Biochemist: The target is the SbsA Ig-like domain-containing protein from Anabaena: MPQPTFSDLFDNNTTLISSADFDAPTKTLTVVFSDAVTATQAFGAIVQSGQEWLVQNTDQSVNLASSAPTRNTSSRNGVAKDQINLSFQVYAPASDITYDPLQL

The starting minibinder is: SKYRIIIELKIKKNEEVVKKLKEKFPDVEVKEEDDYYTVIISREEYKSKNTPLDLFLAALLSILKLAEIEGDIPIPGELKNFFDFD

Co-folded model of the target and the binder:
Amino acid sequence: MPQPTFSDLFDNNTTLISSADFDAPTKTLTVVFSDAVTATQAFGAIVQSGQEWLVQNTDQSVNLASSAPTRNTSSRNGVAKDQINLSFQVYAPASDITYDPLQL
Amino acid sequence: SKYRIIIELKIKKNEEVVKKLKEKFPDVEVKEEDDYYTVIISREEYKSKNTPLDLFLAALLSILKLAEIEGDIPIPGELKNFFDFD
């Protein structure tokens, strides 16, 4: 599998991402969102856009991956809502890892 | 090599959020529009390559920092190290 193109990662949420551009001469990445969004919504838009390619990628030299989304129903403040789970796996050189289950 | 990341958001006018953003990101620009603030976060990154994946990760991390300020959510140090922050 080839490495992803810029469009593979940035062009899959045109509803919230108004434009994304990398200008090589100035080495400037610009991302503009189309509506008044919270930072959490902007994060979700970028995540969703990149996830479409990452879920299908099988090249293990790429140190970021994403699993197929899962869905379940949960309650927030007594109201039933759909919960959509998006997961990413980040790979780094092996090191000692200390886990605190209460912070997961 | 060194490159710059610009993230542009249109947020509802909220002076407390803008105050926190300027405290945490002294280089943030805030432009007042009729119905919202346009917030421009600029930061410099050091990468040896400018692959699309590098740019995607840089955008993710920049937006995570904005979400941390807006929602007071810490970013784990292991994630920062993975993306080669200097």
């Amino acid at each position: 599998m080839p490495q992803p193109t810029f469009s593979d990662l940035f062009d899959n949420n045109t509803t919230l991402i108004s434009s994304a551009d990398f200008d090589a001469p100035t080495k400037t990445l610009t991302v503009v969102f189309s509506d008044a969004v919270t930072a959490t919504q902007a994060f979700g838009a970028i995540v969703q856009s990149g996830q479409e390619w990452l879920v299908q990628n099988t090249d293990q030299s790429v140190n970021l991956a994403s699993s197929a989304p899962t869905r379940n129903t949960s309650s927030r403040n007594g109201v039933a809502k759909d919960q959509i789970n998006l997961s990413f796996q980040v790979y780094a050189p092996a090191s000692d890892i200390t886990y605190d289950p209460l912070q997961l | 090599s060194k490159y710059r990341i610009i993230i542009e958001l249109k947020i509802k006018k909220n002076e407390e959020v803008v105050k926190k953003l300027k405290e945490k990101f002294p280089d943030v620009e805030v432009k007042e529009e009729d119905d919202y603030y346009t917030v421009i976060i600029s930061r410099e990154e050091y990468k040896s390559k400018n692959t699309p994946l590098d740019l995607f990760l840089a955008a993710l991390l920049s937006i995570l920092k904005l979400a941390e300020i807006e929602g007071d959510i810490p970013i784990p140090g292991e994630l920062k190290n993975f993306f080669d922050f200097d």

Structural biologist: All the structures and binding effects here come from computation, not measurement.

Biochemist: With binder swaps K10->W and E70->Y, how does binding compare with the starting design, our reference?

Structural biologist: It is predicted to be worse, so the reference stays. Binder K10 lies against target D35 and A36, with a backbone hydrogen bond to V37. Binder E70 touches target T38 and A39 and hydrogen-bonds to the A39 backbone. Aromatic rings may crowd these sites, but the mutant cannot be placed reliably.

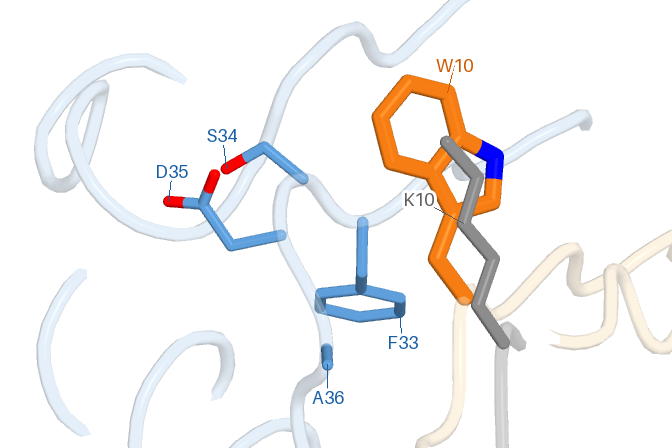
K10->W near target F33, S34, D35 and A36, with the old side chain gray, the new one orange and target residues blue. Only one of the repeated predictions is pictured each time, with dashes for its possible hydrogen bonds; a bond that most other predictions lack is treated as absent in the text.

Biochemist: What do I6->Y and A67->I do to affinity?

Structural biologist: They reduce predicted affinity and are dropped. Binder I6, on the first strand, pairs its backbone with target L29 and V31 and rests on T28 and T30. Binder A67, on the second helix, meets target A39. Added bulk could disturb either fit, though the new arrangement is uncertain.

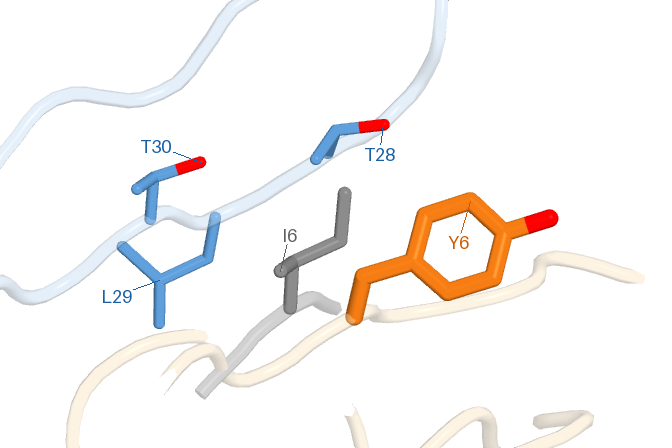
I6->Y beside target T28, L29 and T30.

Biochemist: Do F56->V and L64->V impair binding?

Structural biologist: Yes, modelled binding is impaired, and neither is kept. Binder F56 reaches from the helix into a hydrophobic pocket of target L9, F10, I46, G50 and L64, while the binder's own L64 touches target F43. There is no trustworthy new pose, but valine probably fills less space, and it generally suits helices poorly.

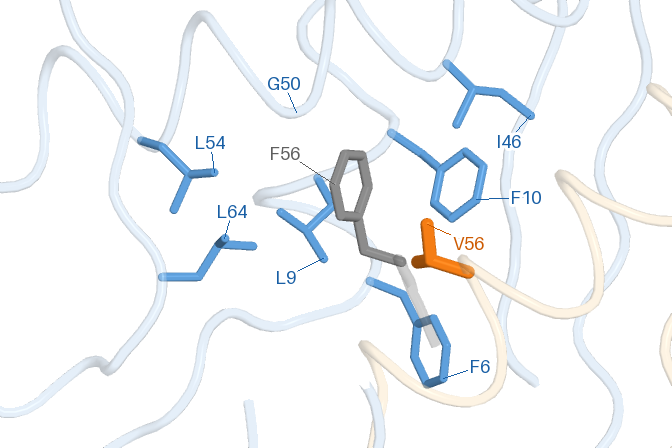
F56->V among target L9, F10, I46, G50 and L64.

Biochemist: Is binding preserved, improved or reduced following I7->K and L57->F?

Structural biologist: Greatly reduced in the prediction, so the reference stands. Binder I7 contacts target V31, and binder L57 contacts target L64. Lysine may bury a charge among hydrophobic groups, or phenylalanine may not fit. With paired swaps and an uncertain complex, I cannot separate these possibilities.

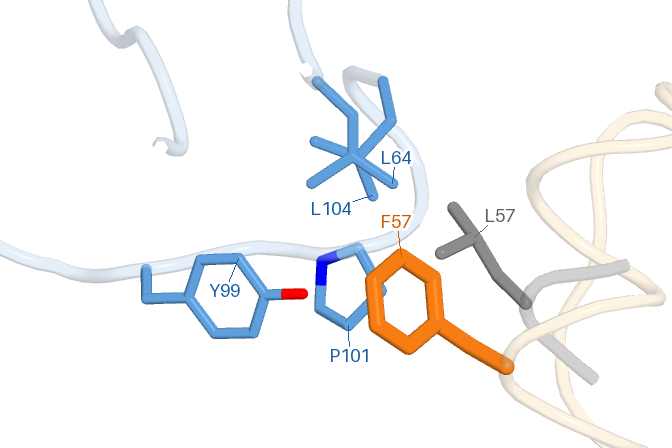
L57->F near target L64, Y99, P101 and L104.

Biochemist: How does binding shift, if at all, with E8->G and I11->V?

Structural biologist: Predicted binding shifts downward, and both are discarded. Binder E8 makes backbone hydrogen bonds with target V31 and F33 and leans on V32, whereas binder I11 only grazes target V37. Flexible glycine could loosen the strand pairing, although no dependable pose shows this.

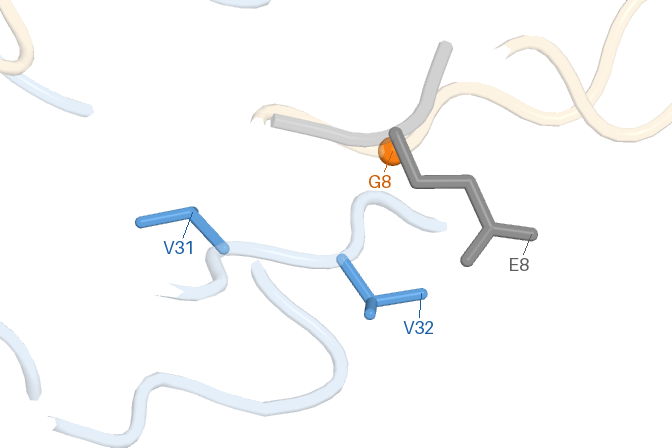
E8->G beside target V31 and V32.

Biochemist: How does the mutant with K10->Y and L55->M compare with the reference?

Structural biologist: It is expected to bind worse, so it is set aside. Binder L55 nestles among target F6, F10, F22 and L29, where the more flexible methionine may settle less well. Binder position 10 again receives a ring near target D35. Either could be responsible, and the mutant's placement is unresolved.

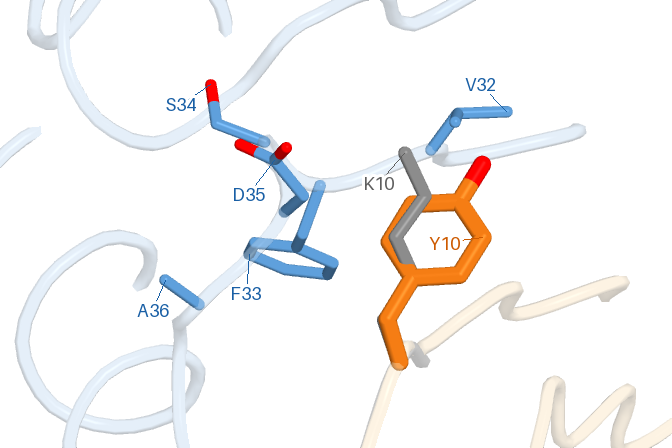
K10->Y near target V32, F33, S34, D35 and A36.

Biochemist: What happens to affinity with L9->M and T51->P?

Structural biologist: Predicted affinity rises sharply, and this mutant becomes the reference. Binder L9 touches target F33, while the longer methionine also reaches A39 and A42. Binder T51 has no stable target contact. Proline there just brushes target F6, but may steady the start of the helix. Elsewhere, binder N50 gains target Q3 and binder L66 gains target A39, while binder L55 loses target F10. Neither swap can take sole credit.

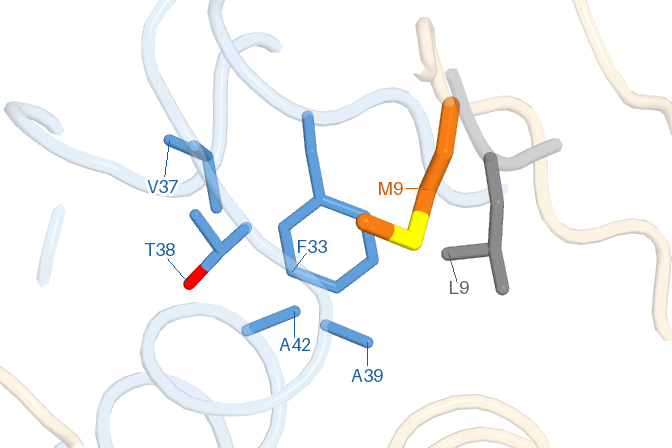
L9->M among target F33, V37, A39 and A42.

Biochemist: Do I6->T and L53->V weaken binding?

Structural biologist: No, computed binding is about the same, and the reference stays. Binder T6 loses target T28 but keeps T30 and the backbone pairing, consistent with threonine's liking for strands. Binder V53 gives up target V62 while retaining P4 and L64.

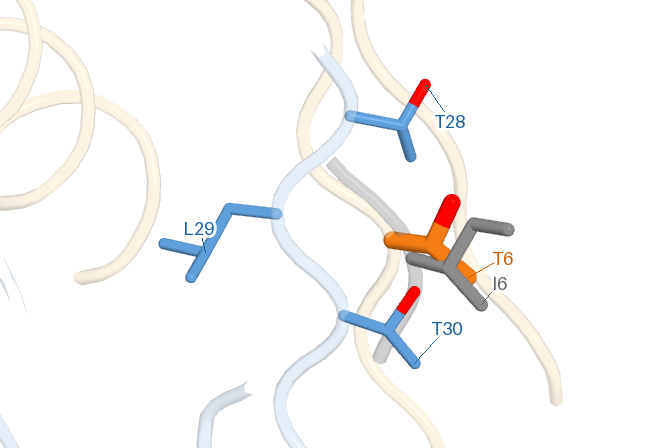
I6->T beside target T28, L29 and T30.

Biochemist: Do P52->I and F85->D preserve, improve or reduce binding?

Structural biologist: They reduce predicted binding severely and are not kept. Binder P52 sits against target P4, T5 and F6, while binder F85 has no consistent target contact. Losing proline's compact ring near the helix start may be costly, but an effect of the new charge remains possible, and the mutant has no convincing placement.

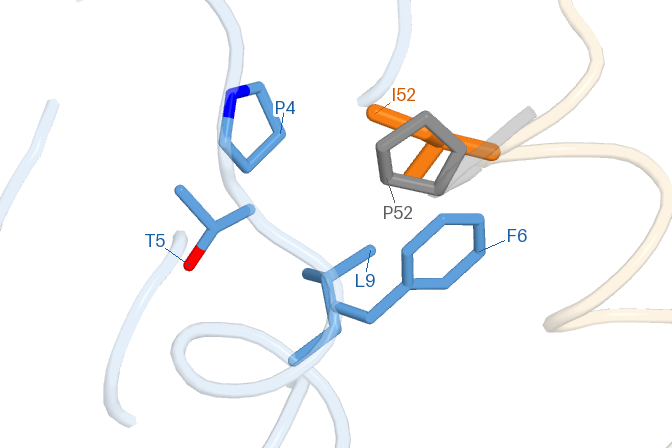
P52->I near target P4, T5, F6 and L9.

Biochemist: Which way, if any, does binding move with M9->A and F85->W?

Structural biologist: It hardly moves in the model, so M9 and F85 remain. Binder A9 only skims target F33 and loses A39 and A42, and binder W85 finds no lasting target partner. This suggests that methionine's extra reach is dispensable, and that binder P51 may matter in the earlier gain.

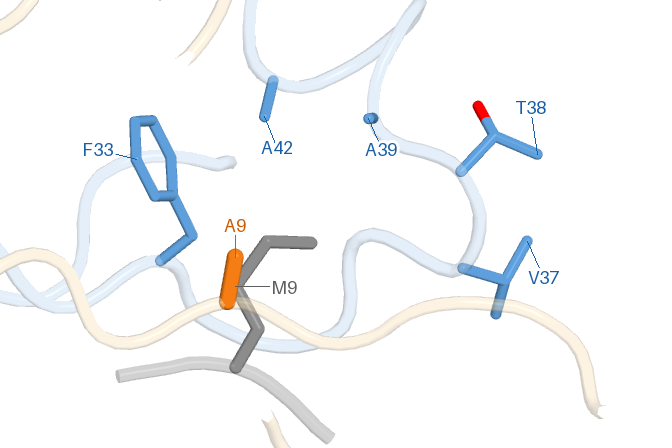
M9->A among target F33, V37, A39 and A42.

Biochemist: Following D54->S and A59->V, how does the binder compare with the reference?

Structural biologist: It is predicted to bind better, and both swaps join the reference. Binder D54 makes no regular target contact, but serine hydrogen-bonds to the backbone of target P101 and L102 and touches L102. A small hydroxyl plausibly suits that tail better than a carboxylate. Binder V59 keeps alanine's contact with target F10 and adds I46. Binder L53 and L57 also gain target L104, though binder L60 loses target V47. Either swap, or both, could supply the benefit.

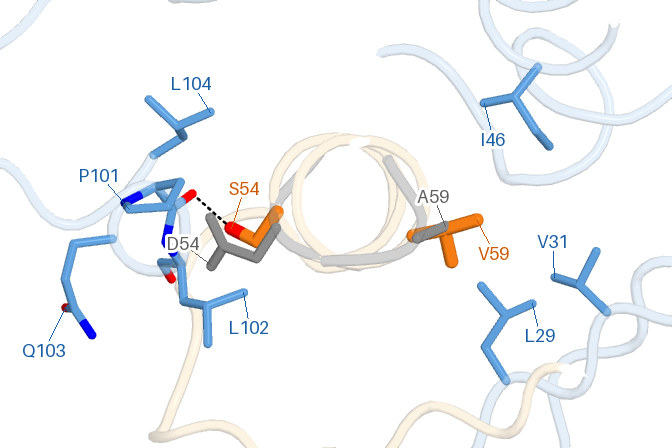
A59->V and D54->S with target L29, V31, I46, P101, L102 and L104.

Biochemist: What do R4->Q and F56->L do to affinity?

Structural biologist: They lower computed affinity greatly and are dropped. Binder Q4 retains arginine's backbone bonds to target K27 and L29 and its contact with T28. Binder L56 still meets target L9, F10 and I46, but no longer G50, L64 or F88. An underfilled pocket is the likelier cause, in line with the F56->V mutant, although neither isolates that position.

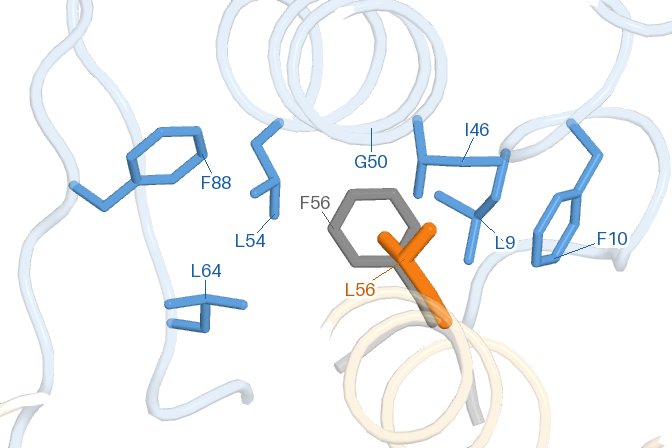
F56->L among target L9, F10, I46, G50, L64 and F88.

Biochemist: Is binding impaired by L66->I and D72->E?

Structural biologist: No, it is predicted to stay comparable, and the reference is unchanged. Either hydrophobic side chain at binder position 66 touches target A39, and neither acid at binder position 72 engages the target steadily here.

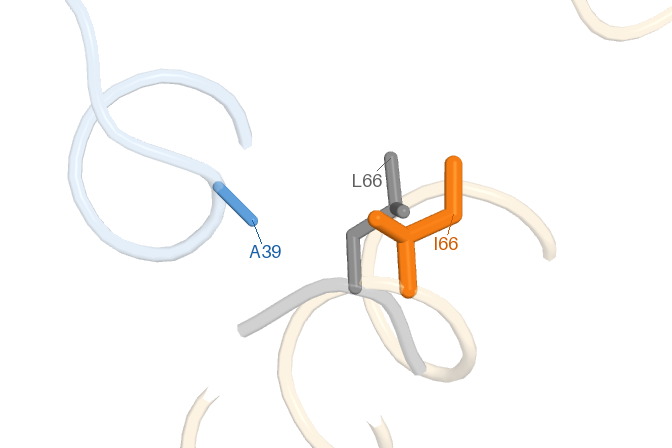
L66->I beside target A39.

Biochemist: Is binding preserved, improved or reduced with K10->P and I63->L?

Structural biologist: Preserved in the model, so neither is adopted. Binder P10 loses lysine's salt bridge to target D35 but rests against D35 and V37. Binder L63 keeps target F33, A42 and F43 and adds I46. The salt bridge seems expendable, unless the new contacts offset its loss.

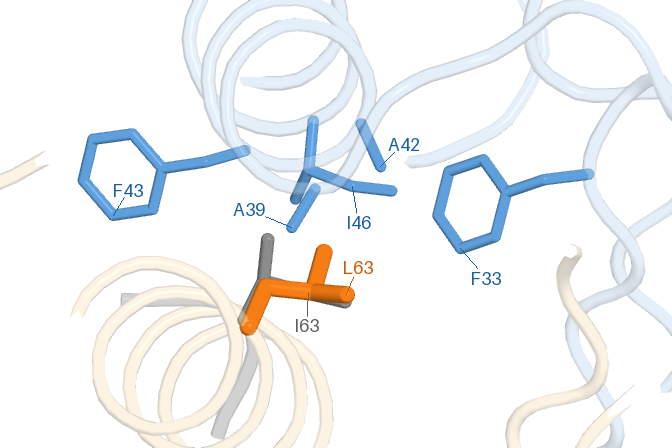
I63->L among target F33, A42, F43 and I46.

Biochemist: Does binding shift when I63->L comes with D72->E?

Structural biologist: Predicted binding doesn't shift appreciably, and the reference holds. Binder L63 again adds target I46, and binder E72 now touches target T38 and hydrogen-bonds to T40. Meanwhile, binder K10 loses its salt bridge and binder E70 no longer leans on target A39, so gains and losses may cancel.

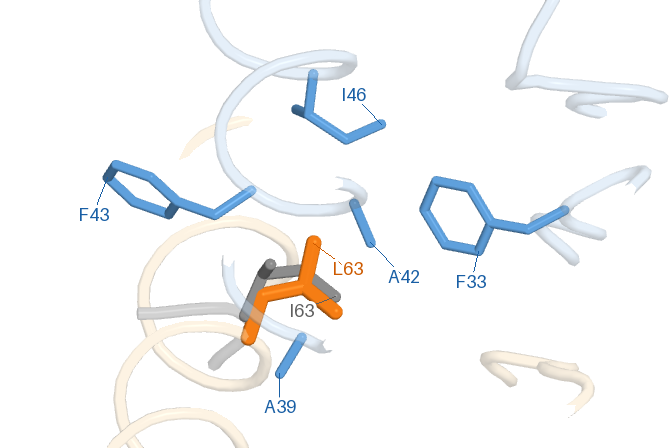
I63->L with target F33, A39, A42, F43 and I46.

Biochemist: How does the mutant with E45->K and Y46->R compare?

Structural biologist: It is expected to bind comparably and is not carried forward. Binder E45 touches target L102, and binder Y46 grazes target L102 and Q103. Neither replacement holds a target contact, and binder L53 and L57 lose target L104. Some packing against this tail appears optional.

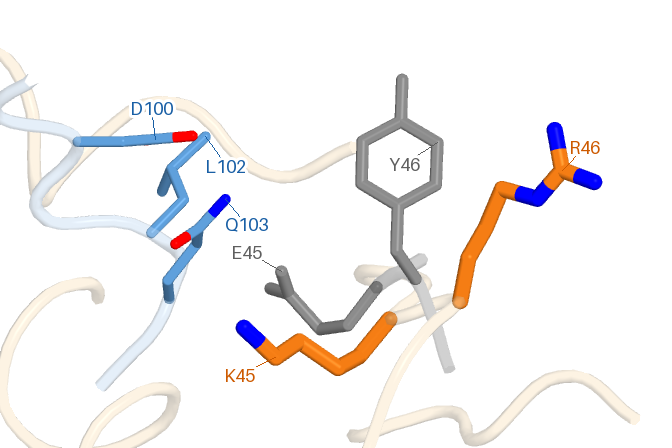
Y46->R and E45->K near target D100, L102 and Q103.

Biochemist: What is the effect of L64->A and F82->L on affinity?

Structural biologist: They leave predicted affinity about where it is, so the reference stays. Binder A64 still touches target F43, while binder L82 loses phenylalanine's contacts with target L16 and Q41. Neither large side chain seems essential, which also points toward binder F56 in the earlier double-valine mutant.

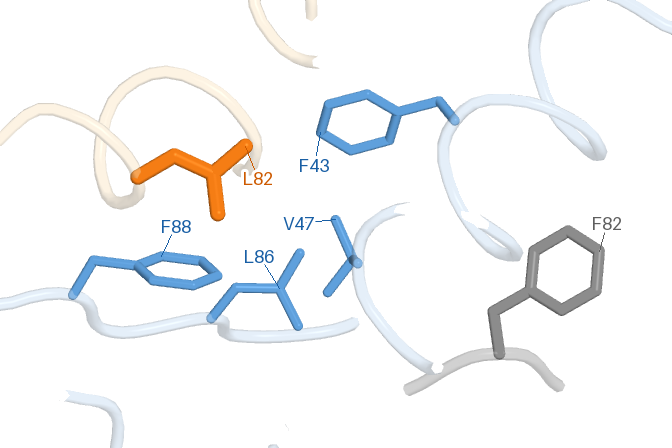
F82->L, with the old binder laid onto the new pose, near target F43, V47, L86 and F88.

Biochemist: Which design comes out best overall?

Structural biologist: The one carrying L9->M, T51->P, D54->S and A59->V, predicted to bind far better than the start, with a confidently modelled interface: SKYRIIIEMKIKKNEEVVKKLKEKFPDVEVKEEDDYYTVIISREEYKSKNPPLSLFLAVLLSILKLAEIEGDIPIPGELKNFFDFD

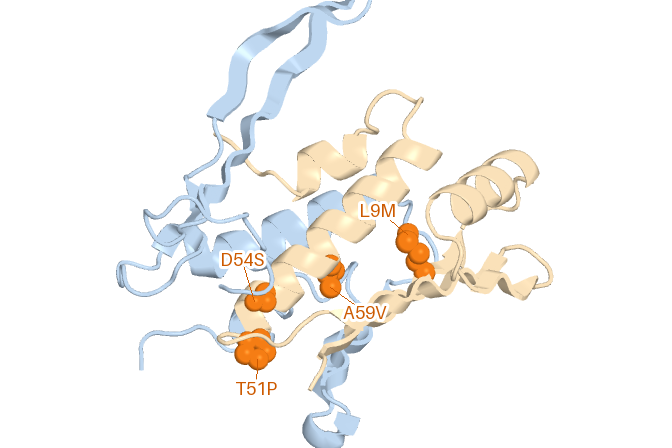
The final complex, with the target pale blue, the binder pale orange and side chains that differ from the start as orange spheres.

Biochemist: What does this target want from a binder?

Structural biologist: The predictions favor a strand whose positions 4, 6 and 8 pair with the target backbone from K27 to F33, beside a hydrophobic helix face. On that binder helix, they favor prolines at 51 and 52, phenylalanine filling the pocket at 56, and aliphatic side chains at 53, 55, 57, 59, 60 and 63. Serine at 54, bonding to the target's tail, is favored together with valine at 59. Binder positions 9 and 64 appear to tolerate alanine.

Because the swaps come in pairs, the cautions are inferences. In the binder, the predictions argue against shrinking F56, replacing P52, putting a charge at 7 or glycine at 8, and adding aromatic bulk at 6, 10 or 57.